Student: How does a binder grip a surface where greasy side chains lie among acidic ones? Burying the first sheds water favorably, while burying the second can be costly. That is the problem at this site on a mannitol dehydrogenase C-terminal domain-containing protein from Bacillota.

The target sequence is: MSKNVIIGAGLSGRGYLNRLLYLSKEETVFLDCDESLIRQLRKEPSYTIRFGSEREPLKVDNYTAYTITDERAITNIAQAERIFISVGADHVAELLPFLQAALQERDRRSLDILVAENGIQPSSPLAVLRSDSRIHLSEAVIFCTTLGQCDSLDILSENLDHLPYDSVALGHELPLYGFVQETHFSDLLERKIYTYNCISACIAYLGYEKGYTDYAEAANDIEITEKIKRIAEVINRCITTVYNVSMQEQTAFSEMAIRKFQNRNIKDTVARNVRDVERKLKPEERIRKPLSLMQEQGEYSRELLEVLAAALRYGMKTKELSQDWEKLVDFYTQGMCEEWKQVLHRCK

The starting 90-residue minibinder is: MRRRRSIGFGVFIFERFLEVRVKRLIRRADKDGNEDFVIEKLKNLLETAGSYSKEERRRIIESLMDVVEEEPKNPKLRERLLKLLEKRMS

The predicted pose of the binder on its target:
């Protein structure tokens, strides 16, 4: 019987979470509601994770799989030592009744539940589980990009084997390869948004307007590189004012993000990275939150305002956003000073 | 084209999850005669649906009535389970 359950057998679950479990010499049970995916996992004894030219491919065979409606799903949840959740942030709340039902079959053993989702407070829909003294509910943050191939279980992944998790919420260290304790987890998550996600959006929307198809080529464009470095300098000043990190540590963090996106071994596309523009333009998201932070601290980045304008133009072109530029700018600049609003109004 | 998980882990999937579990509990009780165990487990399973709306909880109970009408071999167990579900419909 496996100690580890992954709920969500998608790209992150297979390509990253299970990779680390495989490298830890652990066995895994995948649970998912996607019957076609589960049938394929049960039929195929292994899948391959590739890292381009940076690392030899990894053949992964440490798993079994069941649909969430299989009678063995409830048994595996009840007997697990660790549950990892990677179902998409919007679906985490839906798991609560399933977990509550399965936990009725469990003895007194403690259980770790780690929500490995992108987003704000991704474990919060499960917070009621903390009233059960057996449950240690925590979170992990995924820095590693994983990409799929059509009709295949195989993964193309970045060469990154570390997974920060909230060790304070968990209450203990995980003896698993690549799992890294983080004692200030919410701060790390915020720094990722302001640094990694912001730089990623800058590359994506500027690259789109310059006609790039290949994401890494956009990230290596000289003009884009100089703009993102200037943006990062302003972000880093804001970060070191608000968080307990040195300028040296934060500069290294932003440089790692830039190198990640410039890595030509990862065959990512601009098209994938510009998707969901309306979500990415929310106040708490990767473009507007850094701008809000800059304004609060008296900092200014013309370049990041130009990226916001590029994202708005993308949304107009794809008809995902309003077709009235003046209304669009007014909506997305709520809370900004008049000078910044005027910069954006002129960027049509 | 890859599915976007639009069906998720919603109430329909939970209904099927419960049906499977309840069938197994009934089959166990038909073999070992422990009806009180199945009654108590069904009560506890219904409590896990508390996060669903009143309408969704009603749908869950209706789904289970079909299982409870067909699956038990013991008429006394069937009657007890149906009574439990009918009580929860109000």
């Amino acid at each position: 019987m496996s100690k580890n359950v992954i709920i969500g057998a998608g790209l992150s679950g297979r390509g990253y979470l299970n990779r680390l479990l495989y490298l830890s010499k652990e066995e895994t049970v995948f649970l998912d509601c996607d019957e076609s995916l589960i049938r394929q996992l049960r039929k195929e004894p292994s899948y391959t994770i590739r890292f381009g030219s940076e690392r030899e491919p990894l053949k992964v065979d440490n798993y079994t799989a069941y649909t969430i409606t299989d009678e063995r799903a409830i048994t595996n949840i009840a007997q697990a030592e660790r549950i990892f959740i990677s179902v998409g942030a919007d679906h985490v709340a839906e798991l609560l009744p399933f977990l509550q039902a399965a936990l009725q079959e469990r003895d007194r053993r403690s259980l770790d539940i780690l929500v490995a989702e992108n987003g704000i407070q991704p474990s919060s829909p499960l917070a009621v589980l903390r009233s059960d003294s057996r449950i240690h509910l925590s979170e992990a943050v995924i820095f590693c990009t994983t990409l799929g191939q059509c009709d295949s279980l195989d993964i193309l992944s970045e060469n990154l084997d570390h997974l920060p998790y909230d060790s304070v919420a968990l209450g203990h260290e995980l003896p698993l390869y690549g799992f890294v304790q983080e004692t200030h987890f919410s701060d790390l998550l915020e720094r990722k948004i302001y640094t990694y996600n912001c730089i990623s959006a800058c590359i994506a929307y500027l690259g789109y307007e310059k006609g790039y198809t290949d994401y890494a080529e956009a990230a290596n464009d000289i003009e884009i590189t100089e703009k993102i470095k200037r943006i990062a300098e302003v972000i880093n000043r804001c970060i070191t004012t608000v968080y307990n990190v040195s300028m040296q540590e934060q500069t290294a963090f932003s440089e790692m993000a830039i190198r990640k996106f410039q890595n030509r071994n990862i065959k990512d596309t601009v098209a994938r990275n510009v998707r969901d523009v309306e979500r990415k333009l929310k106040p708490e998201e990767r473009i507007r939150k850094p701008l809000s932070l800059m304004q609060e601290q008296g900092e200014y980045s013309r370049e990041l305002l130009e990226v916001l304008a590029a994202a708005l133009r993308y949304g107009m072109k794809t008809k995902e956003l309003s077709q009235d530029w003046e209304k669009l700018v007014d909506f997305y600049t709520q809370g900004m000073c008049e000078e910044w609003k005027q910069v954006l109004h002129r960027c049509k | 084209m890859r599915r976007r998980r639009s069906i998720g882990f919603g109430v329909f999937i939970f209904e099927r999850f419960l049906e499977v579990r309840v069938k197994r509990l009934i089959r166990r009780a038909d073999k070992d005669g422990n009806e009180d165990f199945v009654i108590e487990k069904l009560k506890n399973l219904l409590e896990t649906a508390g996060s669903y709306s009143k309408e969704e909880r009603r749908r869950i109970i209706e789904s289970l009535m079909d299982v409870v009408e067909e699956e038990p071999k013991n008429p006394k167990l069937r009657e007890r389970l149906l009574k439990l579900l009918e009580k929860r419909m109000s």

Tutor: The site is mostly helical, with the target's I74, L95, P97, F98 and A101 lying among its E71, E94 and E105. Nothing here is measured in a lab; structures and outcomes alike are computed. Each mutant is built on and compared with the baseline, the best design so far.

Student: In the binder's first helix, V20 rests against target E71, while L25 and R28 have no lasting contact. How does V20N+L25I+R28K compare with the baseline in affinity?

Tutor: It is predicted to outperform it, and becomes the new baseline. N20 hydrogen-bonds to the backbone of target T69, and binder R21 gains a salt bridge and a backbone hydrogen bond with target E71. An amide may suit this polar edge better than valine, though no mutation can be credited alone.

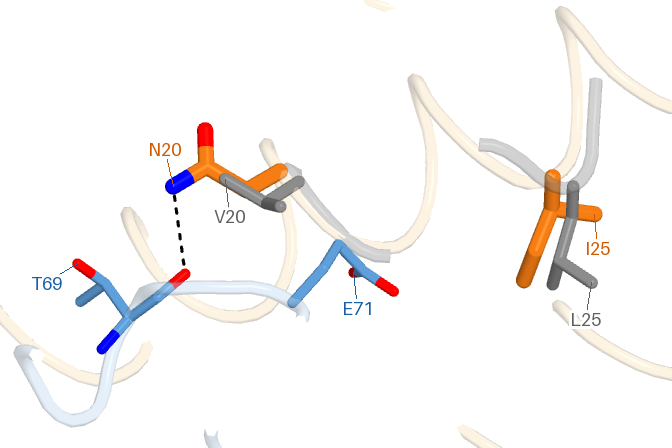
V20N and L25I are shown with target T69 and E71, with old side chains gray, new ones orange and target residues blue. Throughout, dashed lines are the polar contacts of just the one model drawn; the text counts only contacts that most of the models share.

Student: Binder F9, in a loop, nestles among target residues including I7, C33, I68, V87, L95 and F98. Binder F17, in the first helix, meets target T69, I74, F98 and A101, while R4 has no stable partner. How would R4N+F9M+F17R change engagement?

Tutor: It greatly weakens predicted engagement, and no reliable bound arrangement emerges. Losing both rings and bringing a charge to a hydrophobic patch are plausible causes.

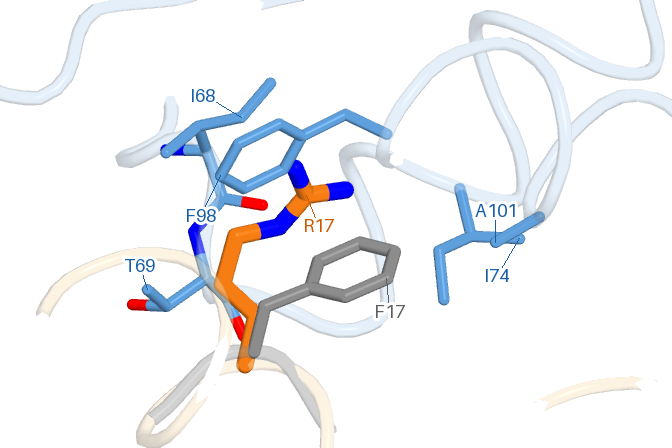
F17R is overlaid on the earlier design's pose beside target I74, F98 and A101.

Student: Binder R5, in the loop, has no regular contact. Does R5Y raise, lower or preserve binding?

Tutor: It roughly preserves predicted binding, so the baseline stays. The tyrosine lies against target S86, V87 and G88, and binder I7 reaches target C33 and D34. Extra contacts evidently need not make a better design.

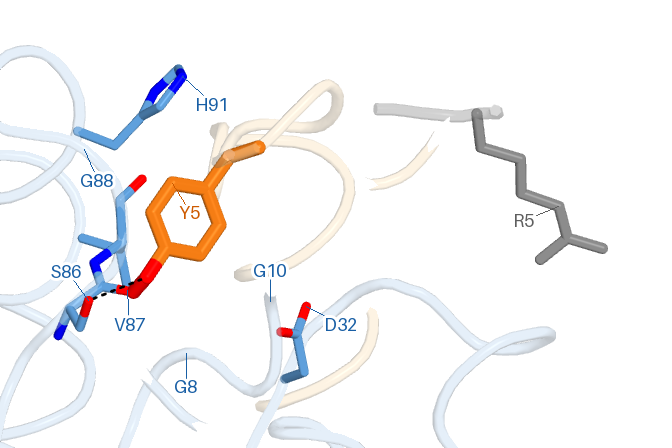
R5Y is shown near target S86, V87 and G88, with the old binder laid onto the new pose.

Student: Binder R24, in the first helix, touches target E71, and loop residue Y52 touches target P97. L42, in the binder's second helix, has no steady partner. Does the binder do better with R24I+L42M+Y52F?

Tutor: No, it is predicted to bind far worse. I24 and F52 keep the same partners, but the pose shifts, and binder R21 trades its backbone hydrogen bond with target E71 for packing. These contacts don't identify which mutation is responsible.

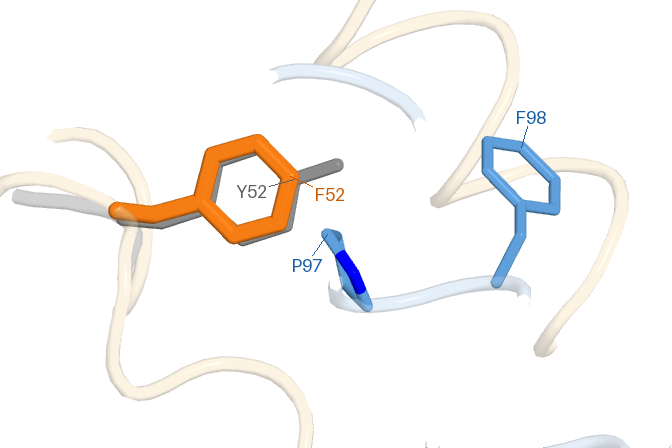
Y52F is shown with target P97 and F98.

Student: Binder R21, in the first helix, forms salt bridges with target E71 and E105 and leans on I74. Binder G8 grazes target C33, H91 and E94, and Y52 sits on target P97. Does G8S+R21L+Y52F improve binding, or is it a liability?

Tutor: It's a predicted liability. L21 contacts target I74, A101 and E105 without the salt bridges, F52 stays on target P97, and binder F17 loses target T69 and A101. New hydrogen bonds from binder R24 and K41 apparently don't compensate. Y52F is now in two losing mutants, but never alone.

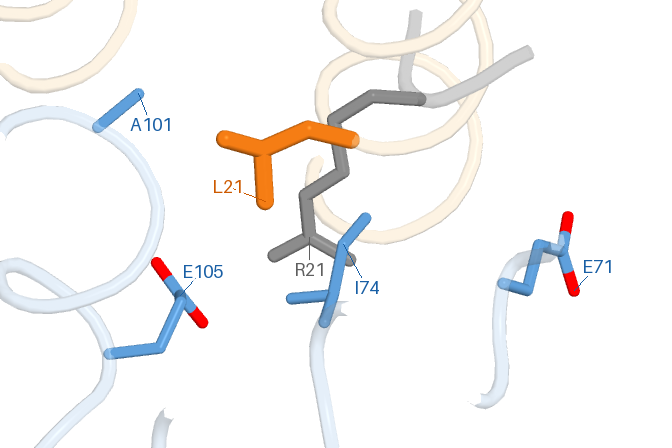
R21L is shown with target E71, I74, A101 and E105.

Student: Binder F14, in the first helix, covers target P97 and F98. R21 has its salt bridges, and R4 has no fixed contact. How does R4K+F14Y+R21E compare with the baseline?

Tutor: It falls far short in the predictions, with no trustworthy placement on the target. Glutamate near target E71 and E105 probably meets repulsion, and the tyrosine hydroxyl may be awkward to bury.

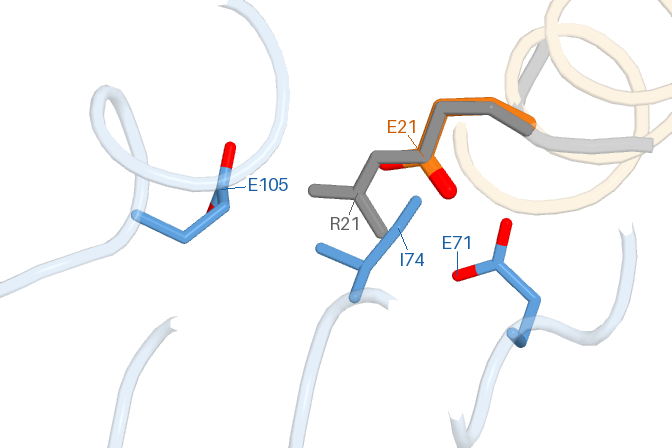
R21E is overlaid on the earlier design's pose beside target E71, I74 and E105.

Student: Binder L45, in the second helix, touches target A101, while F14 and R21 have the partners just described. How would F14M+R21L+L45I change engagement?

Tutor: It sharply weakens modelled engagement. M14 still meets target P97 and F98, and L21 meets target I74, A101 and E105, but I45 only brushes target Q104. Binder F17 moves from target T69 and A101 to I68 and A102. Losing the flat ring at 14 or adding a beta branch at 45 could spoil the fit.

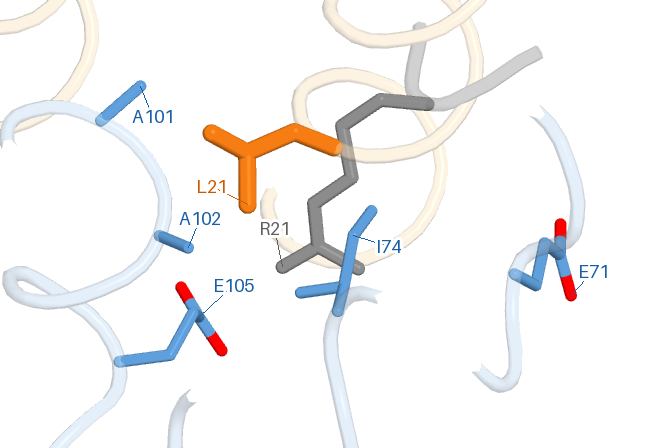
R21L is shown with target E71, I74, A101, A102 and E105.

Student: Along the binder's first helix, R16 touches target T69, F17 sits against target I74 and F98, and R24 touches target E71. Does R16H+F17V+R24N raise, lower or preserve binding?

Tutor: It lowers predicted binding greatly, leaving no dependable complex to inspect. Valine may be too short to fill the ring's space, although the two lost arginines could also matter.

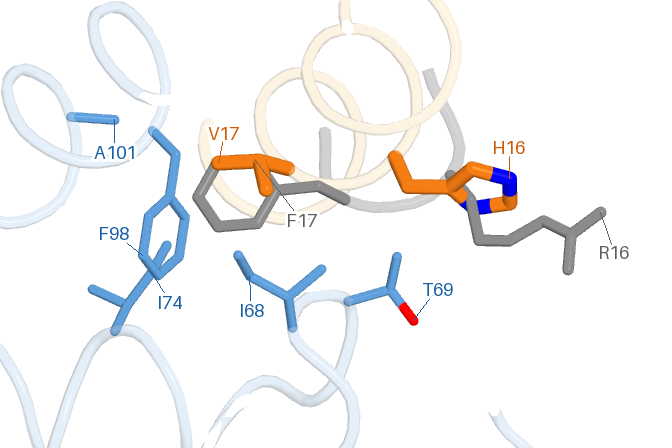
F17V and R16H are shown with target I68, T69, I74, F98 and A101.

Student: Binder R24 still lies against target E71. Does the binder do better with R24I alone?

Tutor: Yes, predicted binding is better, and R24I joins the baseline. I24 keeps that contact, and binder R21 swaps its backbone hydrogen bond with target E71 for packing. Perhaps a compact side chain fits against the glutamate's carbon stem more readily than flexible arginine. This also points to L42M, Y52F or their combination as the trouble in R24I+L42M+Y52F.

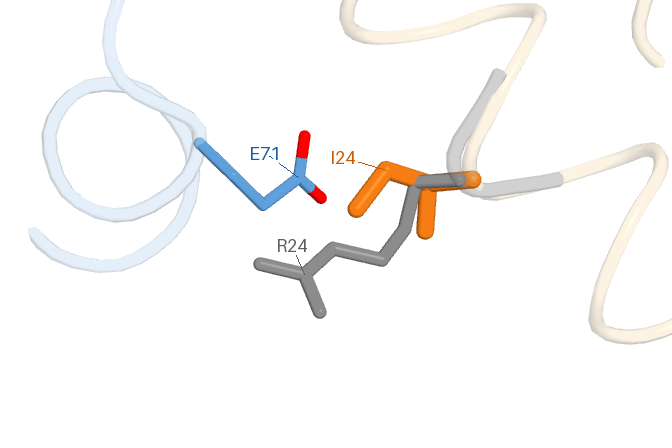
R24I is shown with target E71.

Student: Binder F9 fills its pocket, and binder I13 and F17 join it around target F98. Does F9R+I13T+F17Y improve binding, or is it a liability?

Tutor: It's a severe predicted liability, with no convincing docked structure. All three mutations add polarity around a hydrophobic ring, which likely makes burial costly.

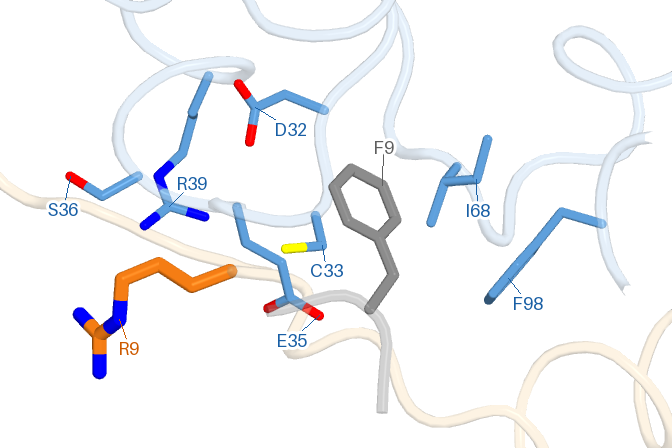
F9R is overlaid on the earlier design's pose near target D32, C33, I68 and F98.

Student: Binder R3, in the loop, is near the like charge of target R275. Binder R21 bridges target E71 and E105, and Y52 touches target P97. How does R3H+R21Q+Y52N compare with the baseline?

Tutor: Its predicted binding falls far short, and its position on the target is uncertain. Any relief of repulsion may be outweighed by losing the salt bridges or the ring against proline.

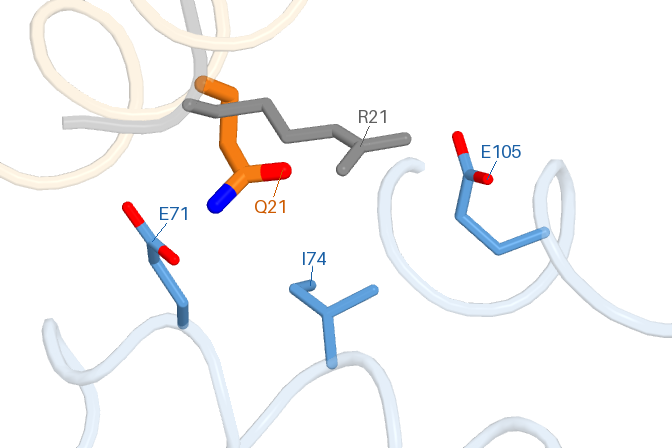
R21Q is shown with target E71, I74 and E105.

Student: Binder G10, next to F9 in the loop, only skims target E94. How would G10M change engagement?

Tutor: It greatly weakens computed engagement. M10 settles against target E94, but the pose shifts and binder F9 loses target I7, D32 and C33. Glycine's small size or backbone freedom probably lets its neighbor seat fully.

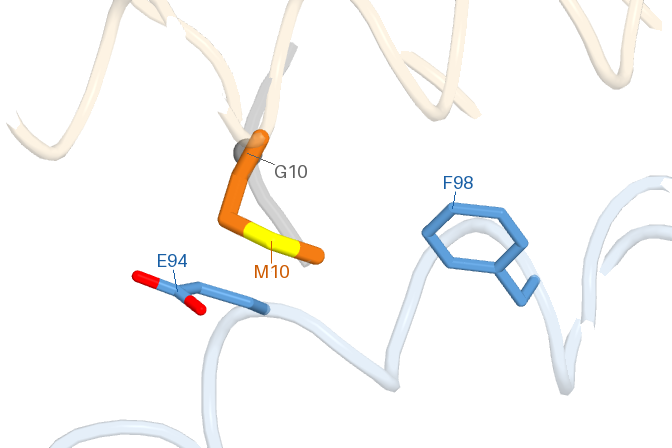
G10M is shown with target E94 and F98.

Student: Binder R21 still touches target I74 and pairs with both glutamates. K23 in the binder's first helix and R88 in its fourth have no persistent contacts. Does R21L+K23R+R88A raise, lower or preserve binding?

Tutor: It raises predicted binding, and all three enter the baseline. L21 lies against target I74, A101 and E105. Binder N20 gains packing with target E71, which R23 just grazes, and binder F17 again shifts to target I68 and A102. So the salt bridges at 21 are dispensable here. Leucine makes the same contacts in two losing mutants, which suggests that the accompanying changes, possibly including I24, decide the result.

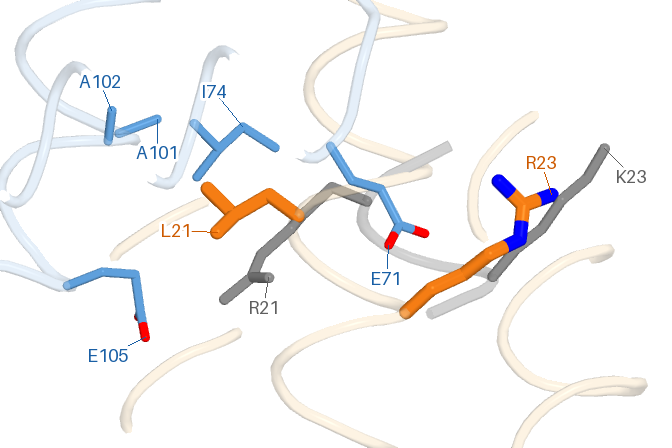
R21L and K23R are shown with target E71, I74, A101, A102 and E105.

Student: Binder R3 now has no steady partner, and G8 skims target C33, H91 and E94. Binder F9 occupies its pocket, with a backbone hydrogen bond to target E94. Does the binder do better with R3Q+G8R+F9P?

Tutor: No, it is predicted to be worse, and the baseline stays. P9 holds no lasting contact, and R8 only brushes target C33. Proline lacks both the ring and a backbone NH, which may explain the loss. Binder I7 reaches target L95, perhaps compensating in part.

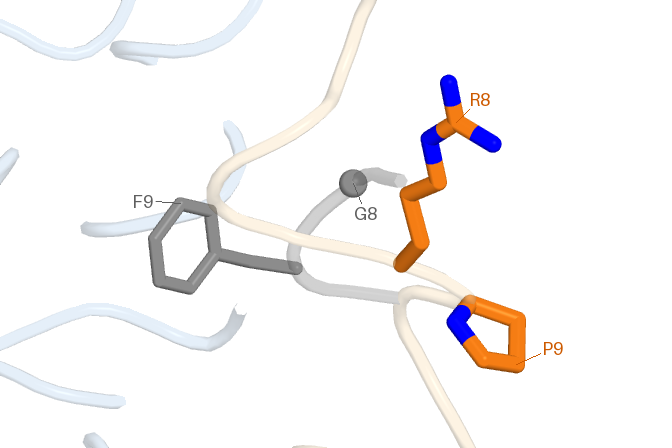
F9P and G8R are shown with the old binder laid onto the new pose and no target residue near enough to draw.

Student: Which design is best overall?

Tutor: The one carrying V20N+R21L+K23R+R24I+L25I+R28K+R88A. It is predicted to bind far better than the start, with a confidently modelled interface.

Its sequence is: MRRRRSIGFGVFIFERFLENLVRIIIRKADKDGNEDFVIEKLKNLLETAGSYSKEERRRIIESLMDVVEEEPKNPKLRERLLKLLEKAMS

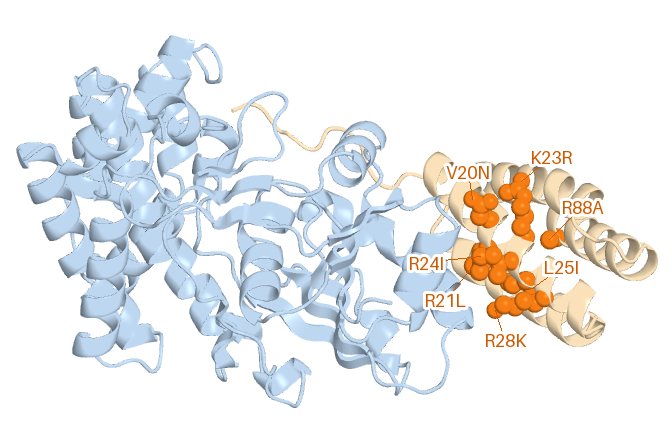
The whole final complex shows the target in pale blue and the binder in pale orange, with side chains that differ from the start as orange spheres.

Student: What does this target want from a binder?

Tutor: The predictions favor a hydrophobic cluster around target F98, supplied by binder F9, I13, F14 and F17, with glycine at 10. Binder L45 and T48 cover target A101, and Y52 covers target P97.

Toward the edge, they favor isoleucine at binder position 24, and accommodate an amide at 20 for the backbone of target T69 and leucine at 21. Positive charges meet the acids there, with binder R27 pairing with target E71, and binder K28 and K41 with target E105.

They disfavor a bulky residue at binder position 10, polar or smaller replacements in the cluster, an acid at 21, and replacing Y52. Of those warnings, only the one at position 10 rests on a lone mutation; the others are inferred from combinations.